Interviewer: What chemical problem does this site on bacterial redox-active disulfide protein 2 pose?

Designer: It mixes greasy side chains and exposed loop backbone with arginines and glutamates, so an antibody must cover hydrophobic surface while accommodating both charges. Every structure and binding effect we discuss is computed, not measured.

Interviewer: The target is: MEIRILGPGCPRCHEVEKRTINVLAQLSVAADVQKISDIKKIMEYSIIGTPGLVINGNVKCSGRIPSLEEIKRWIQEAVA

The starting antibody Fv is: VH: QVQLKESGPGLVAPSQSLSITCTVSGFSLLEYPINWVRQPPEKGLEWLGMIGEFGITKYNSALKSRLSITKDNSKSQVFLKMNSLQTDDTARYYCAMIYETDDIDYWGQGTLVTVSA VL: NIMMTQSPSSLAVSAGEKVTMSCKSSQSLTDEYDDRSYLAWYQQKPGQSPKLLIYWGSTRYSGVPDRFTGSGSGTDFTLTINSVQTEDLAVYYCHQDKRGITFGGGTKLEIK

Co-folded model of the target and the binder:
């Protein structure tokens, strides 16, 4: 499972990373989690704003902090 | 240190256009969205619109036809333009940013704009 | 758009008293998959810009004293100040960001 956190290292981006890692641990799911802070690379995802959460190349969230339940649902969907 | 400062005309005649500049420091406009909010004297707050990191704008639907928000990333400036001013557009105009939550958490001091003949 | 109604419009209390104020929305502000609400509270002291107090319905913003408590869900939300201090003289606004951005009309708190 590939997970990308899109954002310039802002506090909201850190919160998304923290929530994502916590949910992965709760579900015992292994994933390659990387932060992408380069604006040119972020814009390649065609998101409308940061933070962004991308799972297996699919943008799940843009411009807000997702809830723990949203992240859990998206990760469970990706492993199914 | 994060700072936002509004600069506007002070007094504007009815039917004219308003232009306000928000100058920011301590952060990059490439990294944070900027919002505009106004407050008529002794009244509540009204959100006007925002411009995102990538230049995407959103506006209050009731005011959309009269508003334009633009920015110059290299000058650290955001611009609010409002057309066809009336006396009930008299307000203190704020620029503000979303920083660590999904809600506005840093505000400028605001600039008073009076619309009067 | 979602309409926000605050009550009372004003109130006055003595320092040390408990205060509650209400914010009601025309549509639910609670996410169906989340325990948070798209509801925030702002404090505006005389002559100052607004300051964020509470976000996501009940989470205190950094540096906000624990006497400030946000509660409620769905369409009904409450800000509580458990022991009012003289520096709490302000107008309090609720705010939603689920669909667009809308502020309530405010509740003015005065200290006797």
């Amino acid at each position: 499972m590939e997970i990308r956190i899109l954002g310039p290292g802002c506090p909201r981006c850190h919160e998304v990373e923290k929530r994502t890692i916590n949910v992965l641990a709760q579900l015992s799911v292994a994933a390659d989690v990387q932060k992408i802070s380069d604006i040119k690379k972020i814009m390649e995802y065609s998101i409308i704003g940061t933070p962004g959460l991308v799972i297996n190349g699919n943008v799940k969230c843009s411009g807000r902090i997702p809830s723990l339940e949203e992240i859990k649902r998206w990760i469970q969907e990706a492993v199914a | 240190q994060v700072q936002l400062k509004e600069s506007g005309p002070g007094l504007v005649a009815p039917s004219q256009s308003l232009s306000i500049t928000c100058t920011v420091s301590g952060f990059s406009l490439l990294e944070y969205p900027i919002n505009w909010v106004r407050q008529p004297p002794e009244k509540g707050l009204e959100w006007l619109g925002m411009i995102g990191e990538f230049g995407i704008t959103k506006y209050n639907s009731a005011l959309k036809s009269r508003l334009s928000i633009t920015k110059d990333n290299s000058k650290s400036q955001v611009f609010l333009k409002m057309n066809s001013l009336q006396t009930d557009d008299t307000a203190r105009y704020y620029c503000a940013m979303i920083y660590e939550t999904d809600d506005i958490d840093y505000w400028g001091q605001g600039t008073l704009v009076t619309v009067s003949a | 758009n979602i309409m926000m109604t605050q009550s009372p419009s004003s109130l006055a209390v003595s320092a040390g008293e408990k205060v509650t104020m209400s914010c009601k929305s025309s549509q639910s502000l609670t996410d169906e998959y989340d325990d948070r609400s798209y509801l925030a509270w702002y404090q505006q002291k005389p002559g100052q810009s607004p300051k964020l107090l509470i976000y996501w319905g009940s989470t205190r913003y950094s540096g906000v004293p624990d006497r400030f408590t946000g509660s409620g869900s769905g369409t009904d939300f409450t800000l509580t100040i458990n022991s009012v201090q003289t520096e709490d003289l302000a107008v309090y606004y609720c705010h939603q960001d689920k669909r667009g951005i809308t502020f309530g009309g405010g509740t003015k708190l005065e200290i006797k």

Designer: Numbering runs sequentially along each chain. Antibody residues are marked heavy or light; all others are the target's.

Interviewer: The first trial makes heavy Y99D and T101Q. The tyrosine rests on P11, and the threonine grazes R12. Is predicted affinity left intact?

Designer: No, it drops sharply. No reliable pose emerges, so blaming the lost ring against P11 is only an inference.

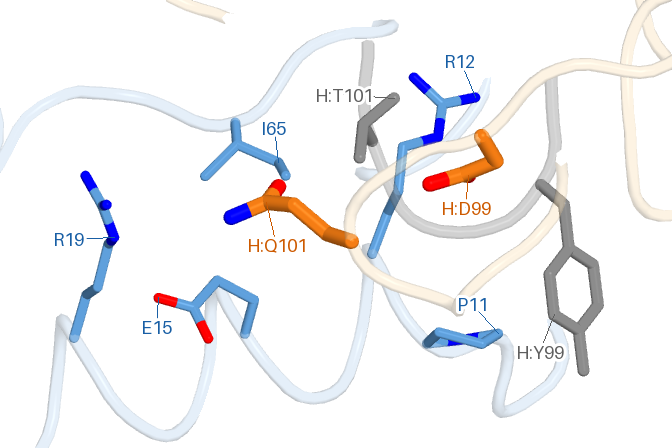
Heavy Y99D and T101Q laid onto the baseline pose near P11, R12 and I65, with old side chains gray, new ones orange and target residues blue. These views use one predicted model apiece and draw its polar contacts as dashes; some don't hold up in repeat predictions, and the text doesn't count them.

Interviewer: Heavy I98 leans on R12. Heavy D102 forms a salt bridge with R12, contacts R64 and I65, and hydrogen-bonds to the I65 backbone. Do heavy I98V and D102E tighten or loosen the modelled complex?

Designer: They loosen it greatly, leaving no dependable pose. The longer glutamate may fit the aspartate's network poorly, though neither mutation is isolated.

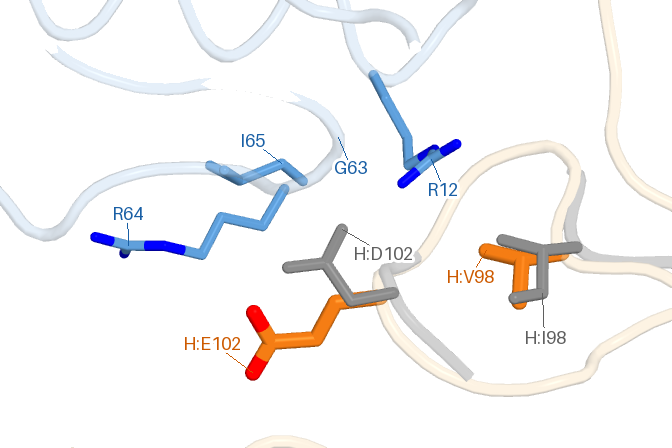
Heavy I98V and D102E laid onto the baseline pose near R12, R64 and I65.

Interviewer: Heavy G52 has no stable contact. Light R36 hydrogen-bonds to the I65 backbone but sits near R19 and R64. Is predicted binding lost with heavy G52F and light R36E?

Designer: No, it's gained, and both enter the baseline. Heavy F52 takes over an I48 contact from heavy F54, while light E36 forms a salt bridge with R19. Turning repulsion into attraction plausibly helps, as may the new ring.

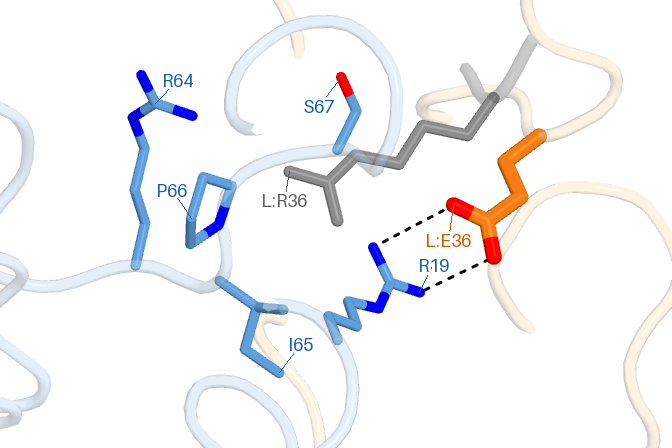
Light R36E beside R19, R64 and I65.

Interviewer: Heavy I56L and Y99H replace residues lying against I48 and P11, respectively. Do they leave predicted affinity intact?

Designer: No, it falls steeply. Histidine may cover the proline less well, but without a trustworthy pose the cause stays open.

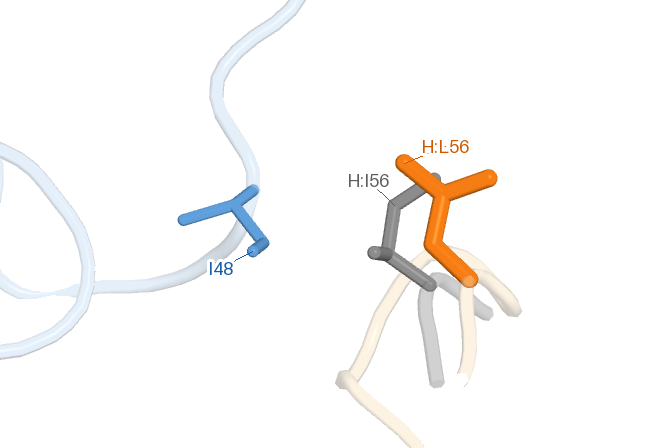
Heavy I56L laid onto the baseline pose beside I48.

Interviewer: Heavy L30G removes a faint touch on I39, and heavy I56V shortens a side chain against I48. In the model, does the complex tighten or loosen?

Designer: It loosens greatly, with no convincing pose. Glycine might make the first heavy loop too flexible, but that is conjecture.

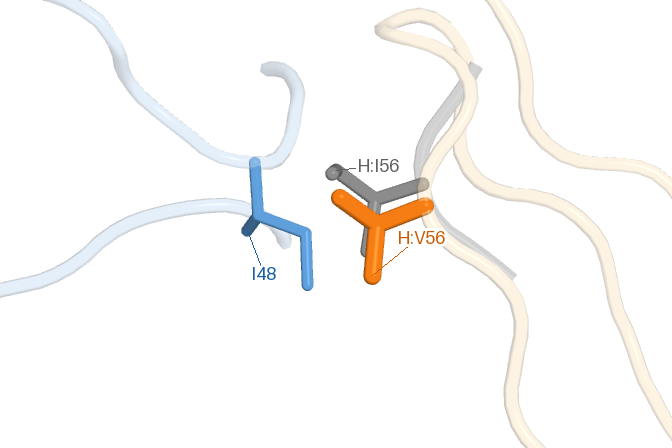
Heavy I56V laid onto the baseline pose beside I48.

Interviewer: Heavy Y32 contacts C10, heavy F54 covers I42, M43, I47, G49 and T50, and light Y38 brushes E70. Is predicted binding lost with heavy Y32L, heavy F54I and light Y38H?

Designer: Yes, it declines severely. Heavy I54 reaches I47, I48 and G49 but gives up I42, M43 and T50. Heavy L32 only grazes C10, and light H38 has no lasting contact. Reduced hydrophobic coverage probably contributes.

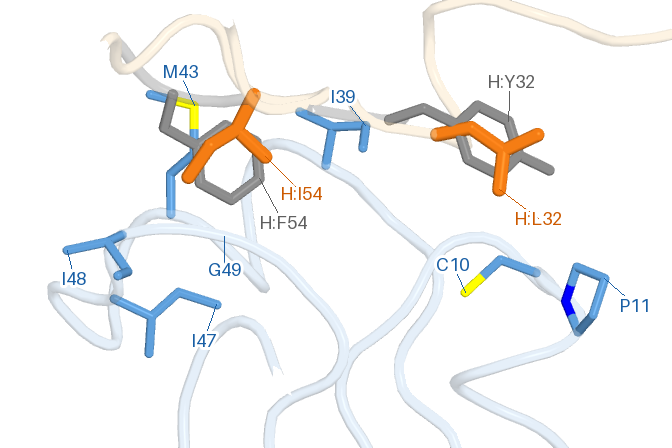
Heavy F54I and Y32L with C10, M43, I47 and I48.

Interviewer: Heavy L30Y, I56S and Y99D replace residues that graze I39, contact I48 and rest on P11, respectively. Does predicted affinity stay intact?

Designer: No, it drops a long way. Heavy Y30 brushes P8 and heavy S56 still meets I48, but heavy D99 leaves P11 and scarcely reaches R12. Heavy E53 also loses its bond to the T50 backbone. An acid near arginine seems a poor substitute for packing here.

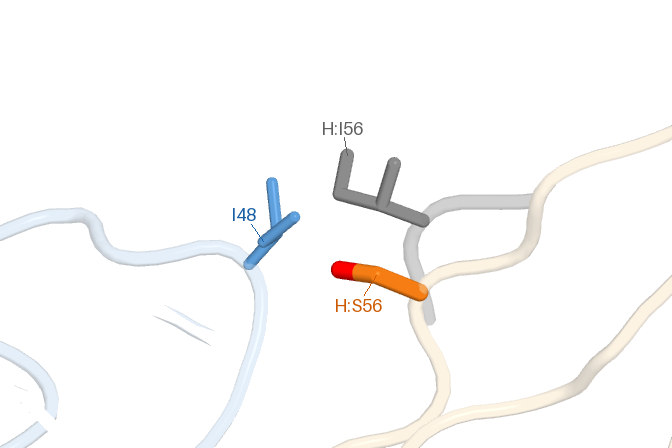
Heavy I56S beside I48.

Interviewer: Heavy I98 lies against R12, while light S37 has no regular target partner. Do heavy I98T and light S37A tighten or loosen the computed complex?

Designer: They tighten it, and both carry forward. Heavy T98 still meets R12, light A37 remains without a partner, and light D34 gains contact with E69. These contacts don't clearly explain the improvement.

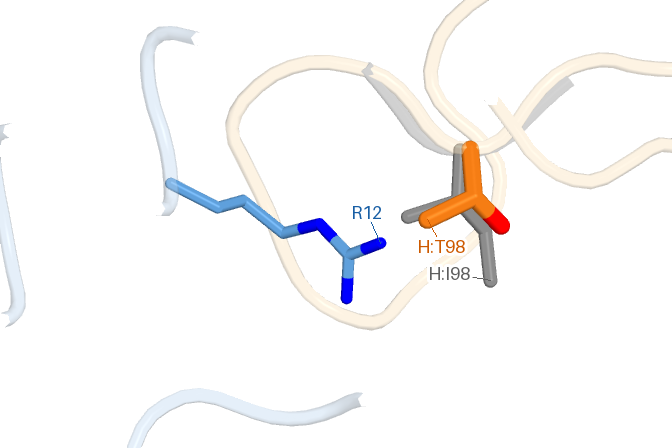
Heavy I98T beside R12.

Interviewer: Heavy Y32 now contacts C10 and P11, heavy E53 hydrogen-bonds to T50's side chain and backbone, and heavy T98 meets R12. Is predicted binding lost with heavy Y32Q, E53D and T98G?

Designer: No, it's gained, and all three join the baseline. Heavy Q32 only skims C10 and R12. Heavy D53 keeps the T50 bonds and contacts G49, heavy G98 bonds to R12 through its backbone, and heavy F54 gains a backbone-to-backbone hydrogen bond with I48. Smaller side chains may let the loops settle closer.

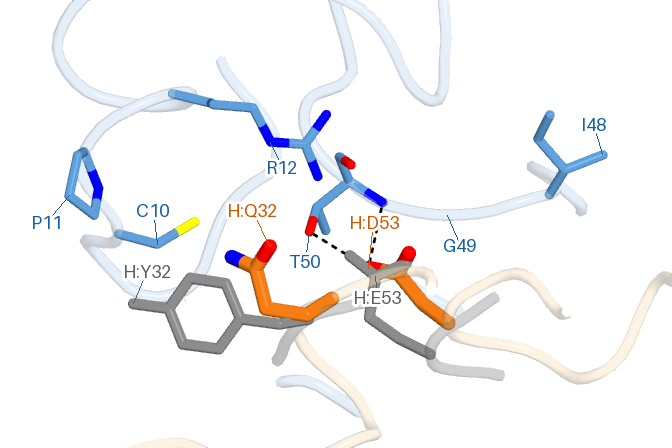
Heavy E53D and Y32Q with C10, R12, G49 and T50.

Interviewer: Heavy P33 grazes R12, and heavy F52 and I56 both touch I48. Do heavy P33V, F52Y and I56L leave predicted affinity intact?

Designer: No, it drops. The replacements keep those contacts, but heavy E100 loses P11. A subtle loop shift is possible; the contacts explain little more.

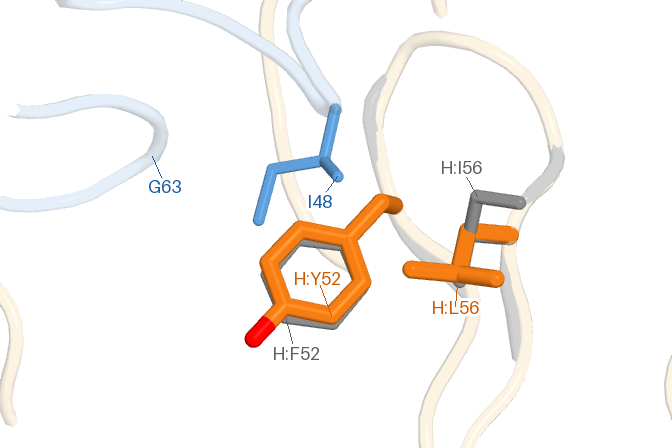
Heavy F52Y and I56L with I48 and G63.

Interviewer: Heavy D53 bonds to T50, while heavy F54 covers I42, M43 and I47 through G49. Do heavy D53Y and F54Y tighten or loosen the modelled complex?

Designer: They loosen it greatly. Heavy Y53 lies along I48 through T50 without hydrogen bonds. Heavy Y54 contacts M43 and I47 and bonds to the M43 backbone, but loses the I48 bond. The added bulk probably disrupts a close polar fit.

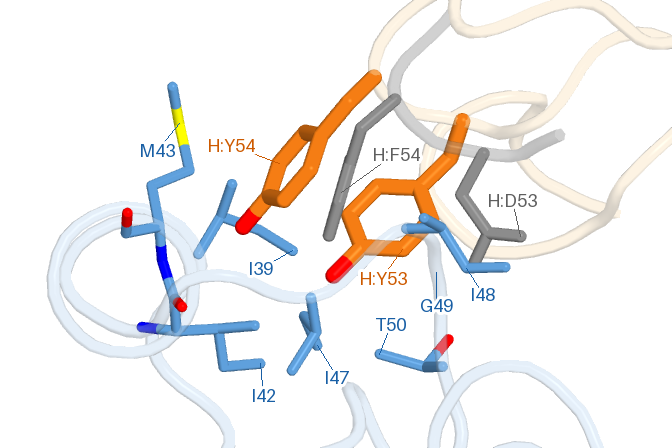
Heavy D53Y and F54Y with M43, I47, I48 and T50.

Interviewer: Heavy Y99I and T101V replace the ring on P11 and the threonine skimming R12. Is predicted binding lost?

Designer: Yes, it declines. Heavy I99 only brushes P11 and R12, heavy V101 grazes R12 and I65, and heavy G98 loses its R12 bond. Hydrophobicity alone appears insufficient, so shape probably matters.

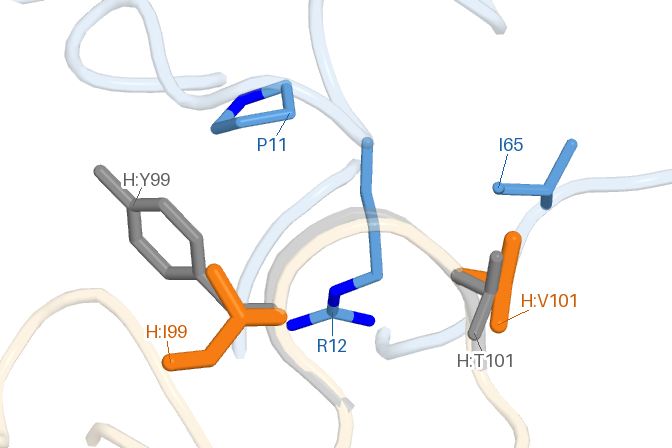
Heavy Y99I and T101V with P11, R12 and I65.

Interviewer: Heavy D53 bonds to T50, and light D34 hydrogen-bonds to S67 near the similarly charged E70. Do heavy D53L and light D34R leave predicted affinity intact?

Designer: No, it falls. Light R34 gains an E70 salt bridge and a bond to the I65 backbone, but approaches R64. Heavy L53 touches G49 and T50 without bonding, and heavy F54 loses I47 and I48. Those costs may outweigh the new bridge.

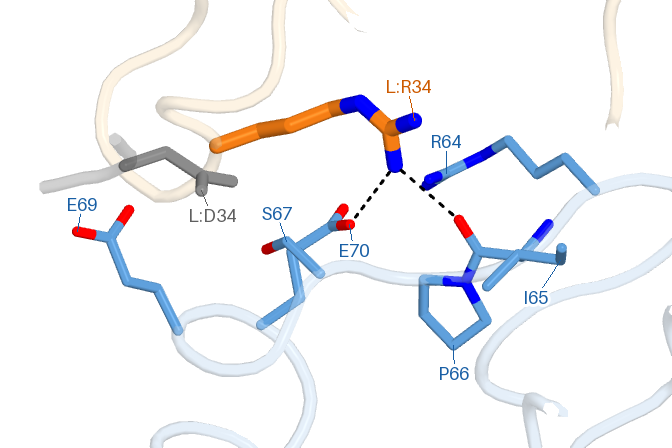
Light D34R with R64, I65, S67 and E70.

Interviewer: Heavy F54A removes the ring spanning I42, M43 and I47 through G49, and heavy I56V trims a neighbor of I48. Does the computed complex tighten or loosen?

Designer: It loosens. Both still touch I48, and heavy A54 keeps the backbone bond, but no longer reaches the rest of the patch. That lost packing is the likely cost.

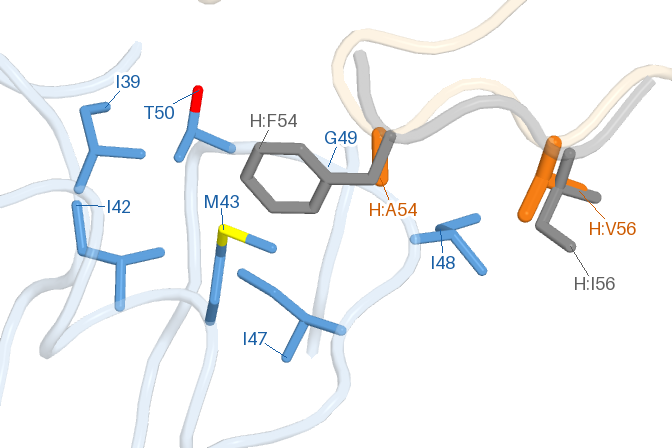
Heavy F54A and I56V with I42, M43, I47 and I48.

Interviewer: Heavy P33 brushes R12, and heavy G98 bonds to it through the backbone. Is predicted binding lost with heavy P33T and G98D?

Designer: Yes, by a wide margin. Both replacements merely graze R12, with no salt bridge. Heavy F54 loses I48, and heavy E100 loses P11, suggesting that the loops no longer seat as closely.

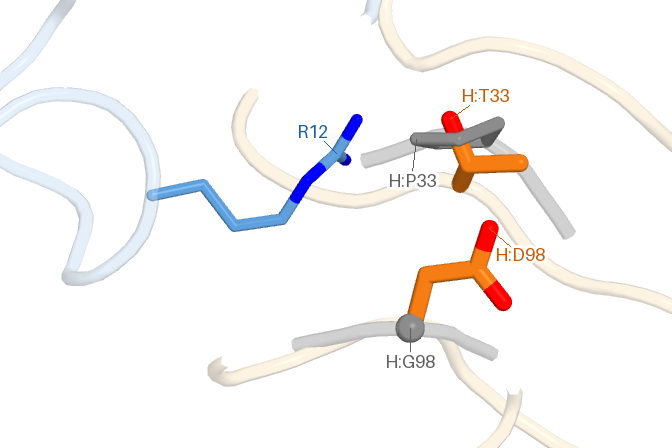
Heavy G98D and P33T beside R12.

Interviewer: Which design comes out best overall?

Designer: The one carrying heavy Y32Q, G52F, E53D and I98G with light R36E and S37A. It is predicted to bind far better than the start, with a confidently modelled interface.

Its sequence is: VH: QVQLKESGPGLVAPSQSLSITCTVSGFSLLEQPINWVRQPPEKGLEWLGMIFDFGITKYNSALKSRLSITKDNSKSQVFLKMNSLQTDDTARYYCAMGYETDDIDYWGQGTLVTVSA VL: NIMMTQSPSSLAVSAGEKVTMSCKSSQSLTDEYDDEAYLAWYQQKPGQSPKLLIYWGSTRYSGVPDRFTGSGSGTDFTLTINSVQTEDLAVYYCHQDKRGITFGGGTKLEIK

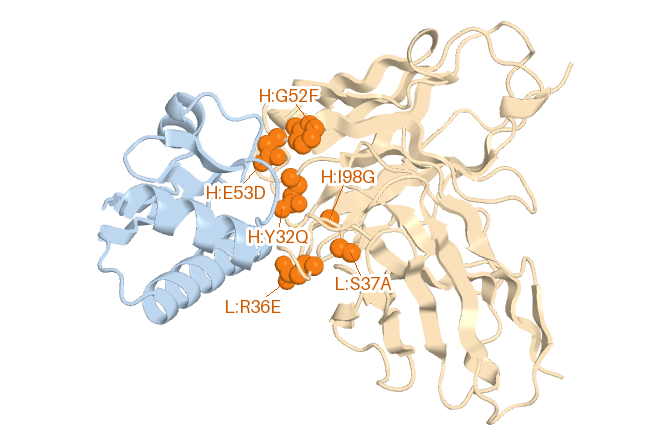
The whole final complex, with the target pale blue, the antibody pale orange and side chains that differ from the start as orange spheres.

Interviewer: What does this target want from a binder?

Designer: The mutations come in groups, so individual preferences are inferred. On the hydrophobic patch, the predictions favor phenylalanine at heavy 54, with heavy F52 and I56 against I48, and a short acid at heavy 53 bonding to T50. Around P11 and R12, they favor tyrosine at heavy 99, glycine at heavy 98 and aspartate at heavy 102. An acid at light 36 suits R19, while light W56 covers R19 and I65.

They disfavor shrinking the rings at heavy 54 and 99, trading the T50 hydrogen bonds for bulk, and adding acids near R12 without the geometry to pair with it.